Recognition of acylphosphatase by an antibody Fv

A phenylalanine in a loop beside a helix marks this site on a eukaryotic acylphosphatase. The helix continues the surface with a row of histidines and a glutamate.

Target: METGGGDCVSRGAGQDLVAVVFEVHGRVQGVFFRVHTQEHAQHLGLTGWVQNMPGGTVKGEAEGPSAQVEKMLHWLRHVGSPQSRIDQLDILEKKSIAQRNYSSFEIIRKKRA

Starting antibody: VH: QVQLVQSGAEVKKPGSSVKVSCKASGGSLKHLAVSWVRQAPGQGLEWMGWIRPVFGLTNYAQKFQGRVIITADESSNTAYMELNSLKSEDTAVYYCAKKIYGKPTGGDDDDYKIDVIWGQGTMVTVSS VL: DIVLTQTPLSLPVSLGDQASISCRSSQSLLDNDDENQLHWYLQKPGQSPKLLIYKASNRASGVPDRFSGSGSGTDFTLKISRVEAEDLGVYFCSQTLPGSPITFGAGTKLELK

This is the structural model for those sequences.
Amino acid sequence: METGGGDCVSRGAGQDLVAVVFEVHGRVQGVFFRVHTQEHAQHLGLTGWVQNMPGGTVKGEAEGPSAQVEKMLHWLRHVGSPQSRIDQLDILEKKSIAQRNYSSFEIIRKKRA
Amino acid sequence: QVQLVQSGAEVKKPGSSVKVSCKASGGSLKHLAVSWVRQAPGQGLEWMGWIRPVFGLTNYAQKFQGRVIITADESSNTAYMELNSLKSEDTAVYYCAKKIYGKPTGGDDDDYKIDVIWGQGTMVTVSS
Amino acid sequence: DIVLTQTPLSLPVSLGDQASISCRSSQSLLDNDDENQLHWYLQKPGQSPKLLIYKASNRASGVPDRFSGSGSGTDFTLKISRVEAEDLGVYFCSQTLPGSPITFGAGTKLELK
């Protein structure tokens, strides 16, 4: 059973917020990678987005407490969805932020014309 | 297909603890949350909590906070729910459950079906 | 916690009848992706619950098309166009809105007259 718990953002004093833009290479499209990414991020209390890219990678952004973002990066590097094969995780940008830019963690879907 | 098999029925005395196991086959637990839900005789369903086995990340319903411990062992592909300080009102069938994704309906993973796999249930009876 | 109120609590039918069950939520179940996080389960006597409808209107795999779900926000309906013997049991709605504990309705017992 999938739950909605763990979608809490920013808590407590002294929290170090970071934002990371990432790109995952491997067999990561057509294997439910984005829905698993969203669920894991929601359970970690992260906000951001994830998207399938032309050329077969998955790109996204995760915002939240540094410790939780590092757990997300570990998941993206080593775990993924059941049918995925993760060949590489690129960290395209990592920065401290004063506040979040996103209110939830969303899957970005391109409509076909 | 993914299956969840739970440990057998238990009879317990008030004040004791119970630990129910939920072993997965046909798929690894590490990729998704596993929830625990109970059902007292003749009653509805009550969510107790979930675990994401990666990092042991848990979320417990407020009613059970402080009495429930949900764990997972990745090497045995098994989740556990331990309920402490048992009372007669804890008599129930305890279920584990896990969401799975079916094959895409549109040719990619943007259009898919969901199912939820439940264990067979474990009856826990708490009586003097 | 989000309260789900099902009506009726008992629904006597004859085989072949249409059946209609209501679930009302104490708050909107639309998430930030505009998806209704309301699901329907059937529990037959002596069995575990089985998912019928997810996200208000989507049939789970293997569920006959005589089952349909509708509604949005706070008001949801499950319909069975022609009740068969294997449809008897207790129907539950459940919600998984992110950020809230999972809750269930009290159930509707579908039973023969």

H: and L: denote heavy- and light-chain residues, numbered sequentially along each chain; unprefixed residues are the target's. The parent is the best design so far. Every structure and effect on binding is computed from a modelled interface, and none is measured.

1. With the starting design as parent, serine in place of H:Asn59 and leucine in place of H:Asp108 greatly lower predicted affinity. The asparagine only grazes Gly6, and the aspartate has no steady partner. The mutant has no reliable pose, which such sparse contacts cannot explain, and both edits are dropped.

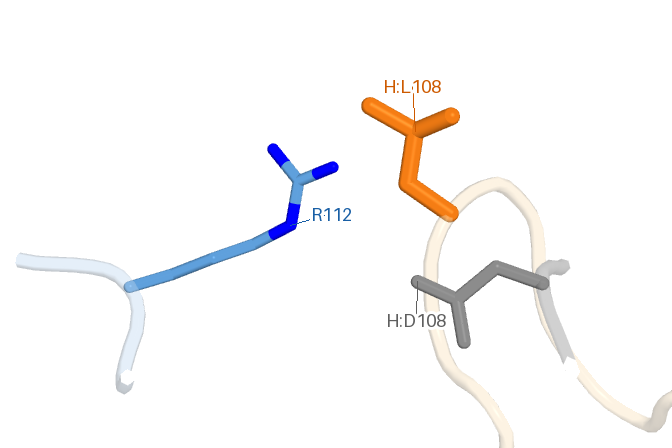
Leucine in place of H:Asp108 near Arg112, overlaid on the parent's pose, with the old side chain gray, the new one orange and target residues blue. Only one of the repeated predictions is pictured each time, with dashes for its possible hydrogen bonds; the description keeps to bonds found in a majority of the models.

2. Predicted affinity following tryptophan in place of H:Leu57 and phenylalanine in place of H:Tyr101 probably decreases. The phenylalanine still lies against Phe32, Val35 and His36. The bulkier tryptophan keeps His43 but trades Leu44 for Cys8, while H:Arg52 loses its hold on His40. Either edit could be responsible, and neither is kept.

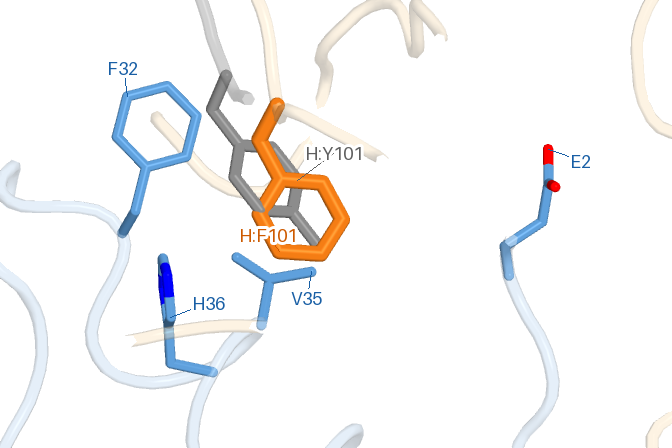
Phenylalanine in place of H:Tyr101, with Phe32, Val35 and His36.

3. Should aspartate be put in place of H:Ala33, recognition is predicted to deteriorate. This CDR-H1 alanine just brushes His43, and the mutant cannot be placed with confidence. There may be too little room or water here for a carboxylate. Alanine stays.

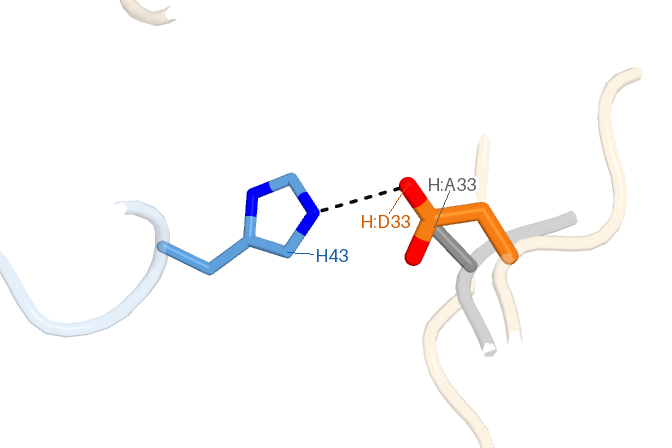
Aspartate in place of H:Ala33, with His43.

4. Against the parent, asparagine in place of H:Lys99 and lysine in place of H:Tyr101 sharply lower predicted affinity. The original lysine sits at the edge of Glu39, while the tyrosine covers Phe32, Val35 and His36. No dependable pose remains. Losing the ring from that largely nonpolar patch is a plausible cause, but the effects cannot be separated. Both edits are discarded.

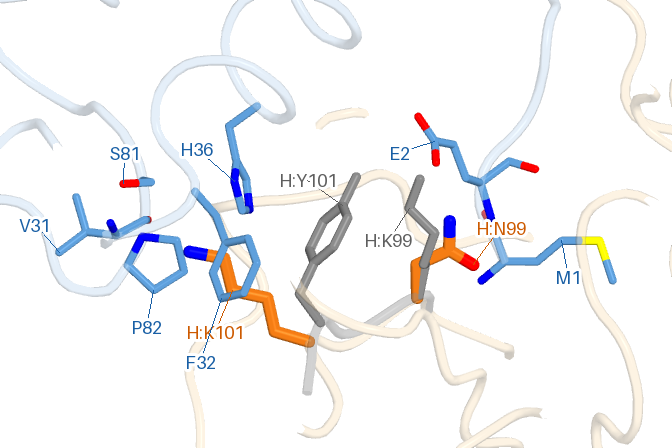
Lysine in place of H:Tyr101 and asparagine in place of H:Lys99, overlaid on the parent's pose near Phe32 and His36.

5. Computed affinity following aspartate in place of H:Phe55 decreases steeply. The CDR-H2 ring rests on Lys71 and His74, and without it no convincing pose emerges. A nearby lysine might seem to invite an acid, but this surface apparently prefers broad nonpolar contact. Phenylalanine is retained.

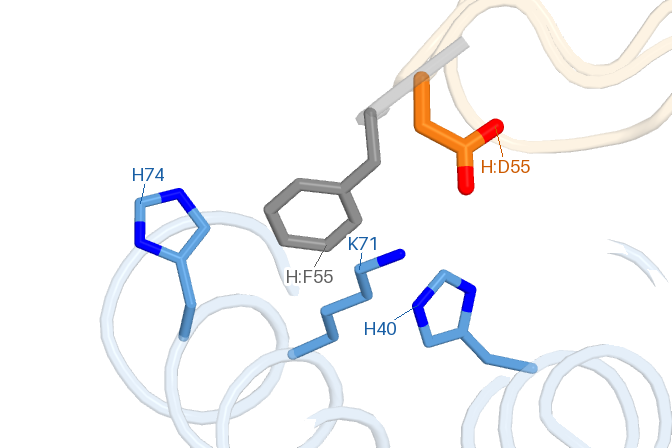
Aspartate in place of H:Phe55, with His40, Lys71 and His74.

6. With asparagine in place of H:His31 and isoleucine in place of L:Pro98, recognition is expected to improve. The histidine lies against Val79, Ser81 and Pro82 and hydrogen-bonds to the Gly80 backbone. Asparagine keeps that bond and the Pro82 contact, meets His36, and adds hydrogen bonds to His40 and Trp75, as suits an amide that both donates and accepts. In CDR-L3, isoleucine packs against Gln42 and His43, where proline only skims Gln42. The gain belongs to the pair, and this mutant becomes the parent.

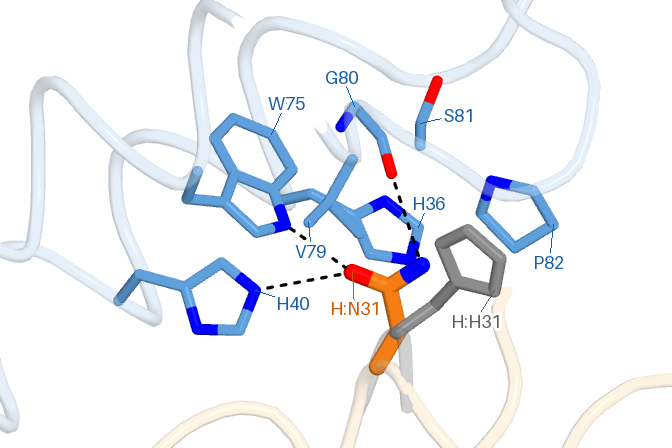
Asparagine in place of H:His31, with His36, His40, Trp75 and the stretch from Val79 to Pro82.

7. Relative to the new parent, threonine in place of L:Ser100 keeps predicted affinity near baseline. Serine makes no steady contact, and threonine merely grazes Gly4, so the extra methyl group seems to find little to cover. Serine stays.

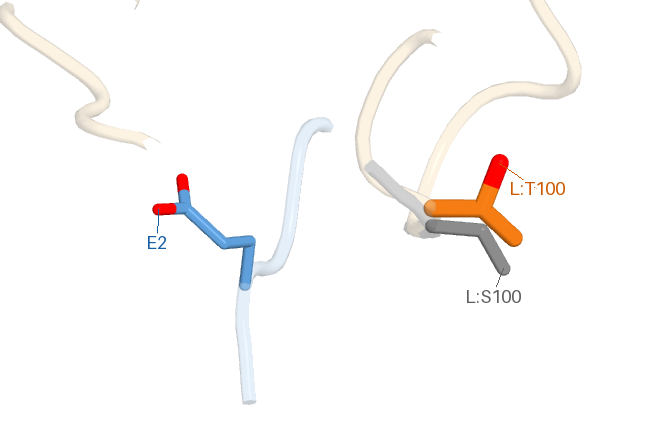
Threonine in place of L:Ser100, with Glu2.

8. Modelled affinity following tyrosine in place of H:Lys103 increases. The CDR-H3 lysine hardly reaches Phe32, whereas tyrosine packs against it and hydrogen-bonds to the Gly30 backbone. A ring bearing a hydroxyl plausibly suits a loop that offers an aromatic side chain next to exposed peptide groups. The edit is carried forward.

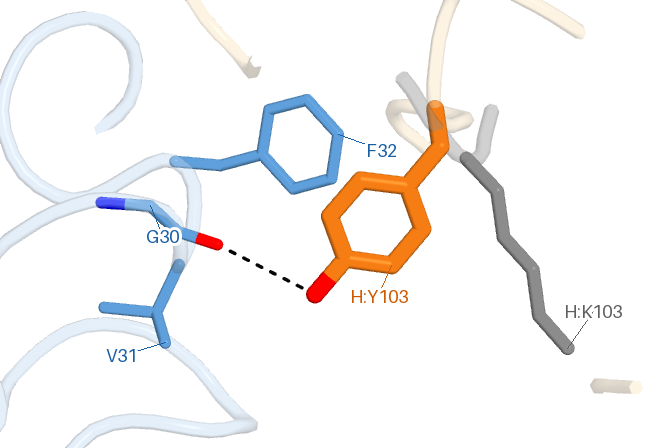
Tyrosine in place of H:Lys103, with Gly30, Val31 and Phe32.

9. Should isoleucine be put in place of H:Arg52, recognition is predicted to improve greatly. Arginine forms a salt bridge with Glu39 and both packs against and hydrogen-bonds to His43; isoleucine keeps only the packing. The pose shifts, H:Trp50 regains a contact with His43, and L:Asp33 exchanges hydrogen bonds to Gln42 and Ser104 for one to Gln38. A compact nonpolar side chain may let CDR-H2 settle on the helix without the cost of stripping water from a charge. This mutant becomes the parent.

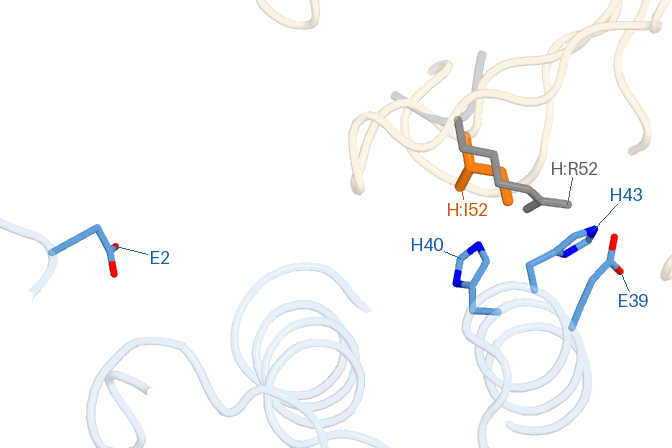
Isoleucine in place of H:Arg52, with Glu39, His40 and His43.

10. Taking that parent as baseline, arginine in place of H:Gly102 greatly lowers predicted affinity. Glycine lightly touches Phe32, and arginine finds no steady partner. The pose moves, H:Tyr103 loses its bond to Gly30, and H:Asp109 no longer packs against Phe32. Glycine probably allows the loop shape that positions these residues, and it is kept.

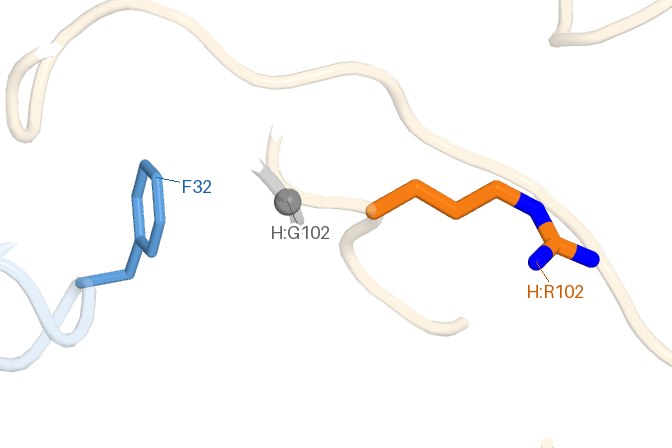
Arginine in place of H:Gly102, with Phe32.

11. Predicted affinity following glutamine in place of H:Lys99 decreases. In the current parent, this lysine forms a salt bridge with Glu39, which the shorter, neutral glutamine scarcely reaches. With H:Arg52 gone, the glutamate may depend on lysine for a countercharge. The edit is set aside.

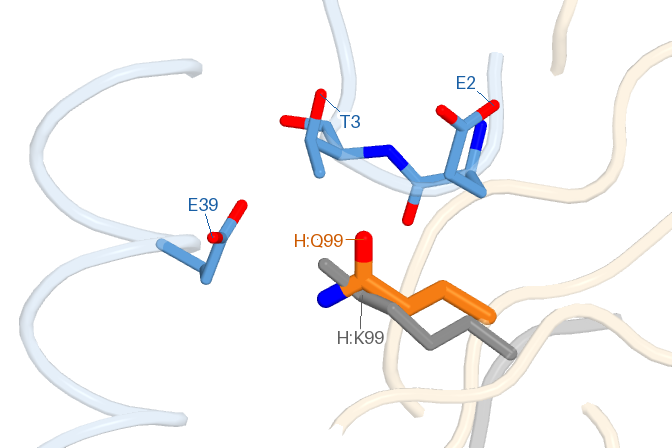
Glutamine in place of H:Lys99, with Glu39.

12. With asparagine in place of H:Asp108, recognition is expected to continue much as before. The pose shifts, but neither side chain engages the target steadily, so this charge appears dispensable. The parent stands.

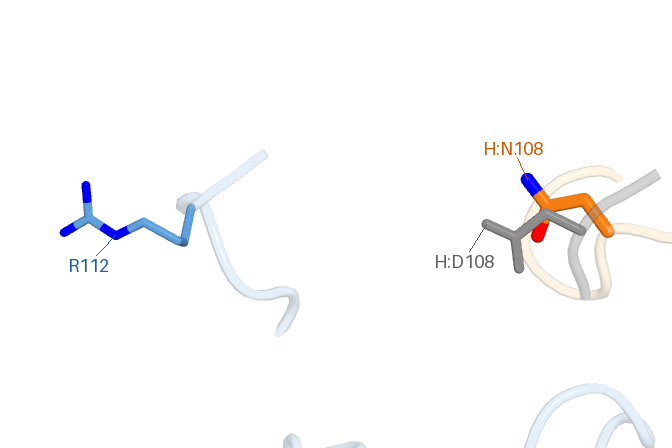
Asparagine in place of H:Asp108, with Arg112.

13. Compared with the parent, glycine in place of L:Asn32 leaves computed affinity about level. The CDR-L1 asparagine rests against Ser104, while glycine barely meets it in a shifted pose. This peripheral contact seems to contribute little, and the edit is not adopted.

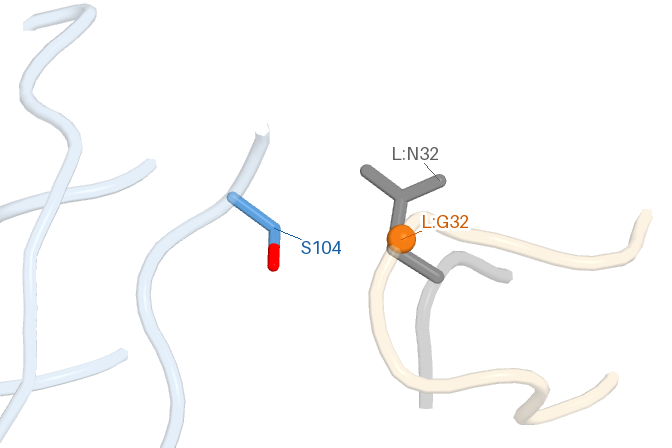
Glycine in place of L:Asn32, with Ser104.

14. Modelled affinity following phenylalanine in place of H:Tyr112 is essentially maintained. Both rings pack against Phe32 and Val35, suggesting that the hydroxyl adds little. Tyrosine remains.

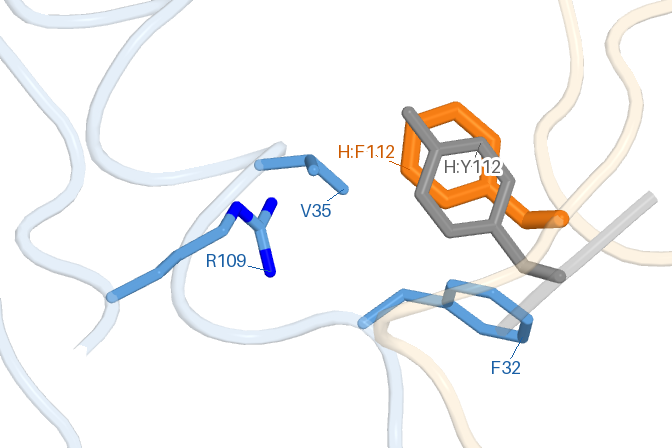
Phenylalanine in place of H:Tyr112, with Phe32, Val35 and Arg109.

15. Should histidine return in place of H:Asn31, together with aspartate in place of H:Thr105, recognition is predicted to deteriorate markedly. In the altered pose, histidine keeps the Gly80 bond, touches Pro82 and bonds to His40 through its backbone, but lacks asparagine's hydrogen bond to Trp75 and its packing against His36. Neither residue at H:105 makes steady contact. The changes at H:31 offer an explanation, although the added charge may also matter. Both edits are dropped.

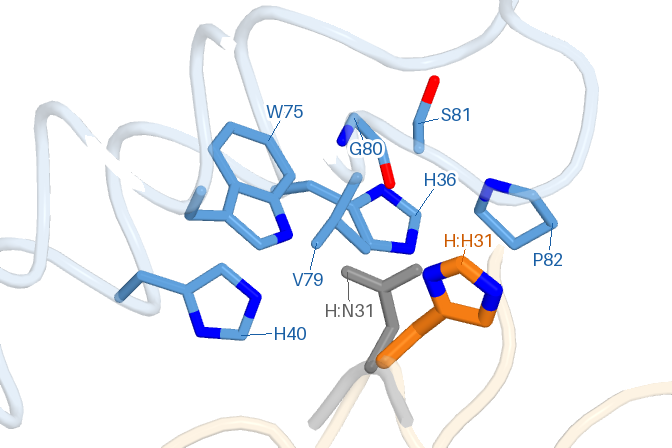
Histidine in place of H:Asn31, with His36, His40, Trp75 and Gly80.

16. Measured against the same parent's model, leucine in place of H:Asn31 greatly lowers predicted affinity. Asparagine fits against His36 and His40 and hydrogen-bonds to Trp75 and the Gly80 backbone. Leucine is similar in size but cannot make those side-chain bonds, and it holds no steady contact. Filling the space is apparently not enough, so asparagine stays.

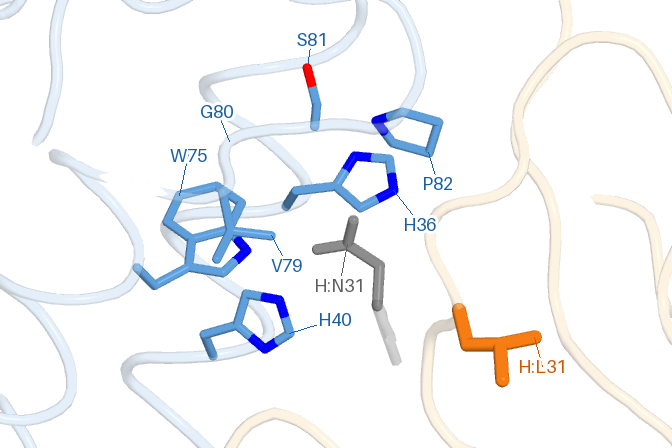
Leucine in place of H:Asn31, with His36, His40, Trp75 and Gly80.

The best design is mutant 9, which carries H:Asn31, H:Ile52, H:Tyr103 and L:Ile98. Its interface is modelled with confidence, and its predicted affinity is far above that of the starting design.

Final antibody: VH: QVQLVQSGAEVKKPGSSVKVSCKASGGSLKNLAVSWVRQAPGQGLEWMGWIIPVFGLTNYAQKFQGRVIITADESSNTAYMELNSLKSEDTAVYYCAKKIYGYPTGGDDDDYKIDVIWGQGTMVTVSS VL: DIVLTQTPLSLPVSLGDQASISCRSSQSLLDNDDENQLHWYLQKPGQSPKLLIYKASNRASGVPDRFSGSGSGTDFTLKISRVEAEDLGVYFCSQTLIGSPITFGAGTKLELK

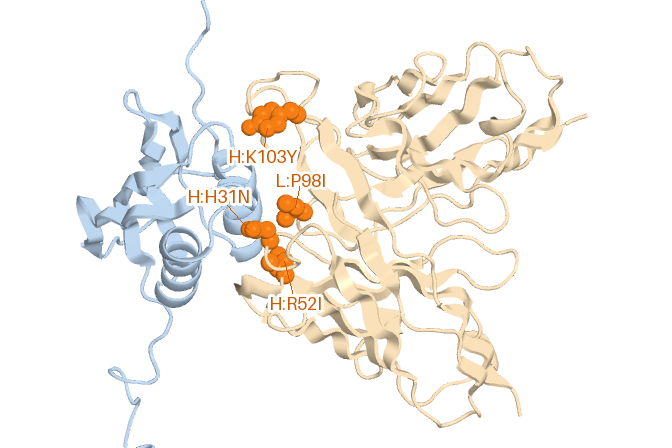
The final complex, with the target pale blue, the antibody pale orange and side chains that differ from the start as orange spheres.

For this target, the predictions favor aromatic rings around Phe32, supplied by H:Tyr101, H:Tyr103 and H:Tyr112, with glycine at H:102. Phenylalanine serves equally at H:112. Alongside, H:Asp109 bonds to the loop backbone and pairs with Arg34, while H:Asp110 pairs with Arg34 and Arg109, although neither aspartate is tested by an edit.

Along the helix, they favor a small amide at H:31 to link Trp75 and Gly80, and lysine at H:99 opposite Glu39. His43 is covered by the nonpolar H:Trp50, H:Ile52, H:Leu57 and L:Ile98, and H:Phe55 lies across His40, Leu44, Lys71 and Trp75. The choices to avoid are leucine at H:31, aspartate at H:33 or H:55, glutamine at H:99, and arginine at H:102 or H:52, even though the latter offers a salt bridge.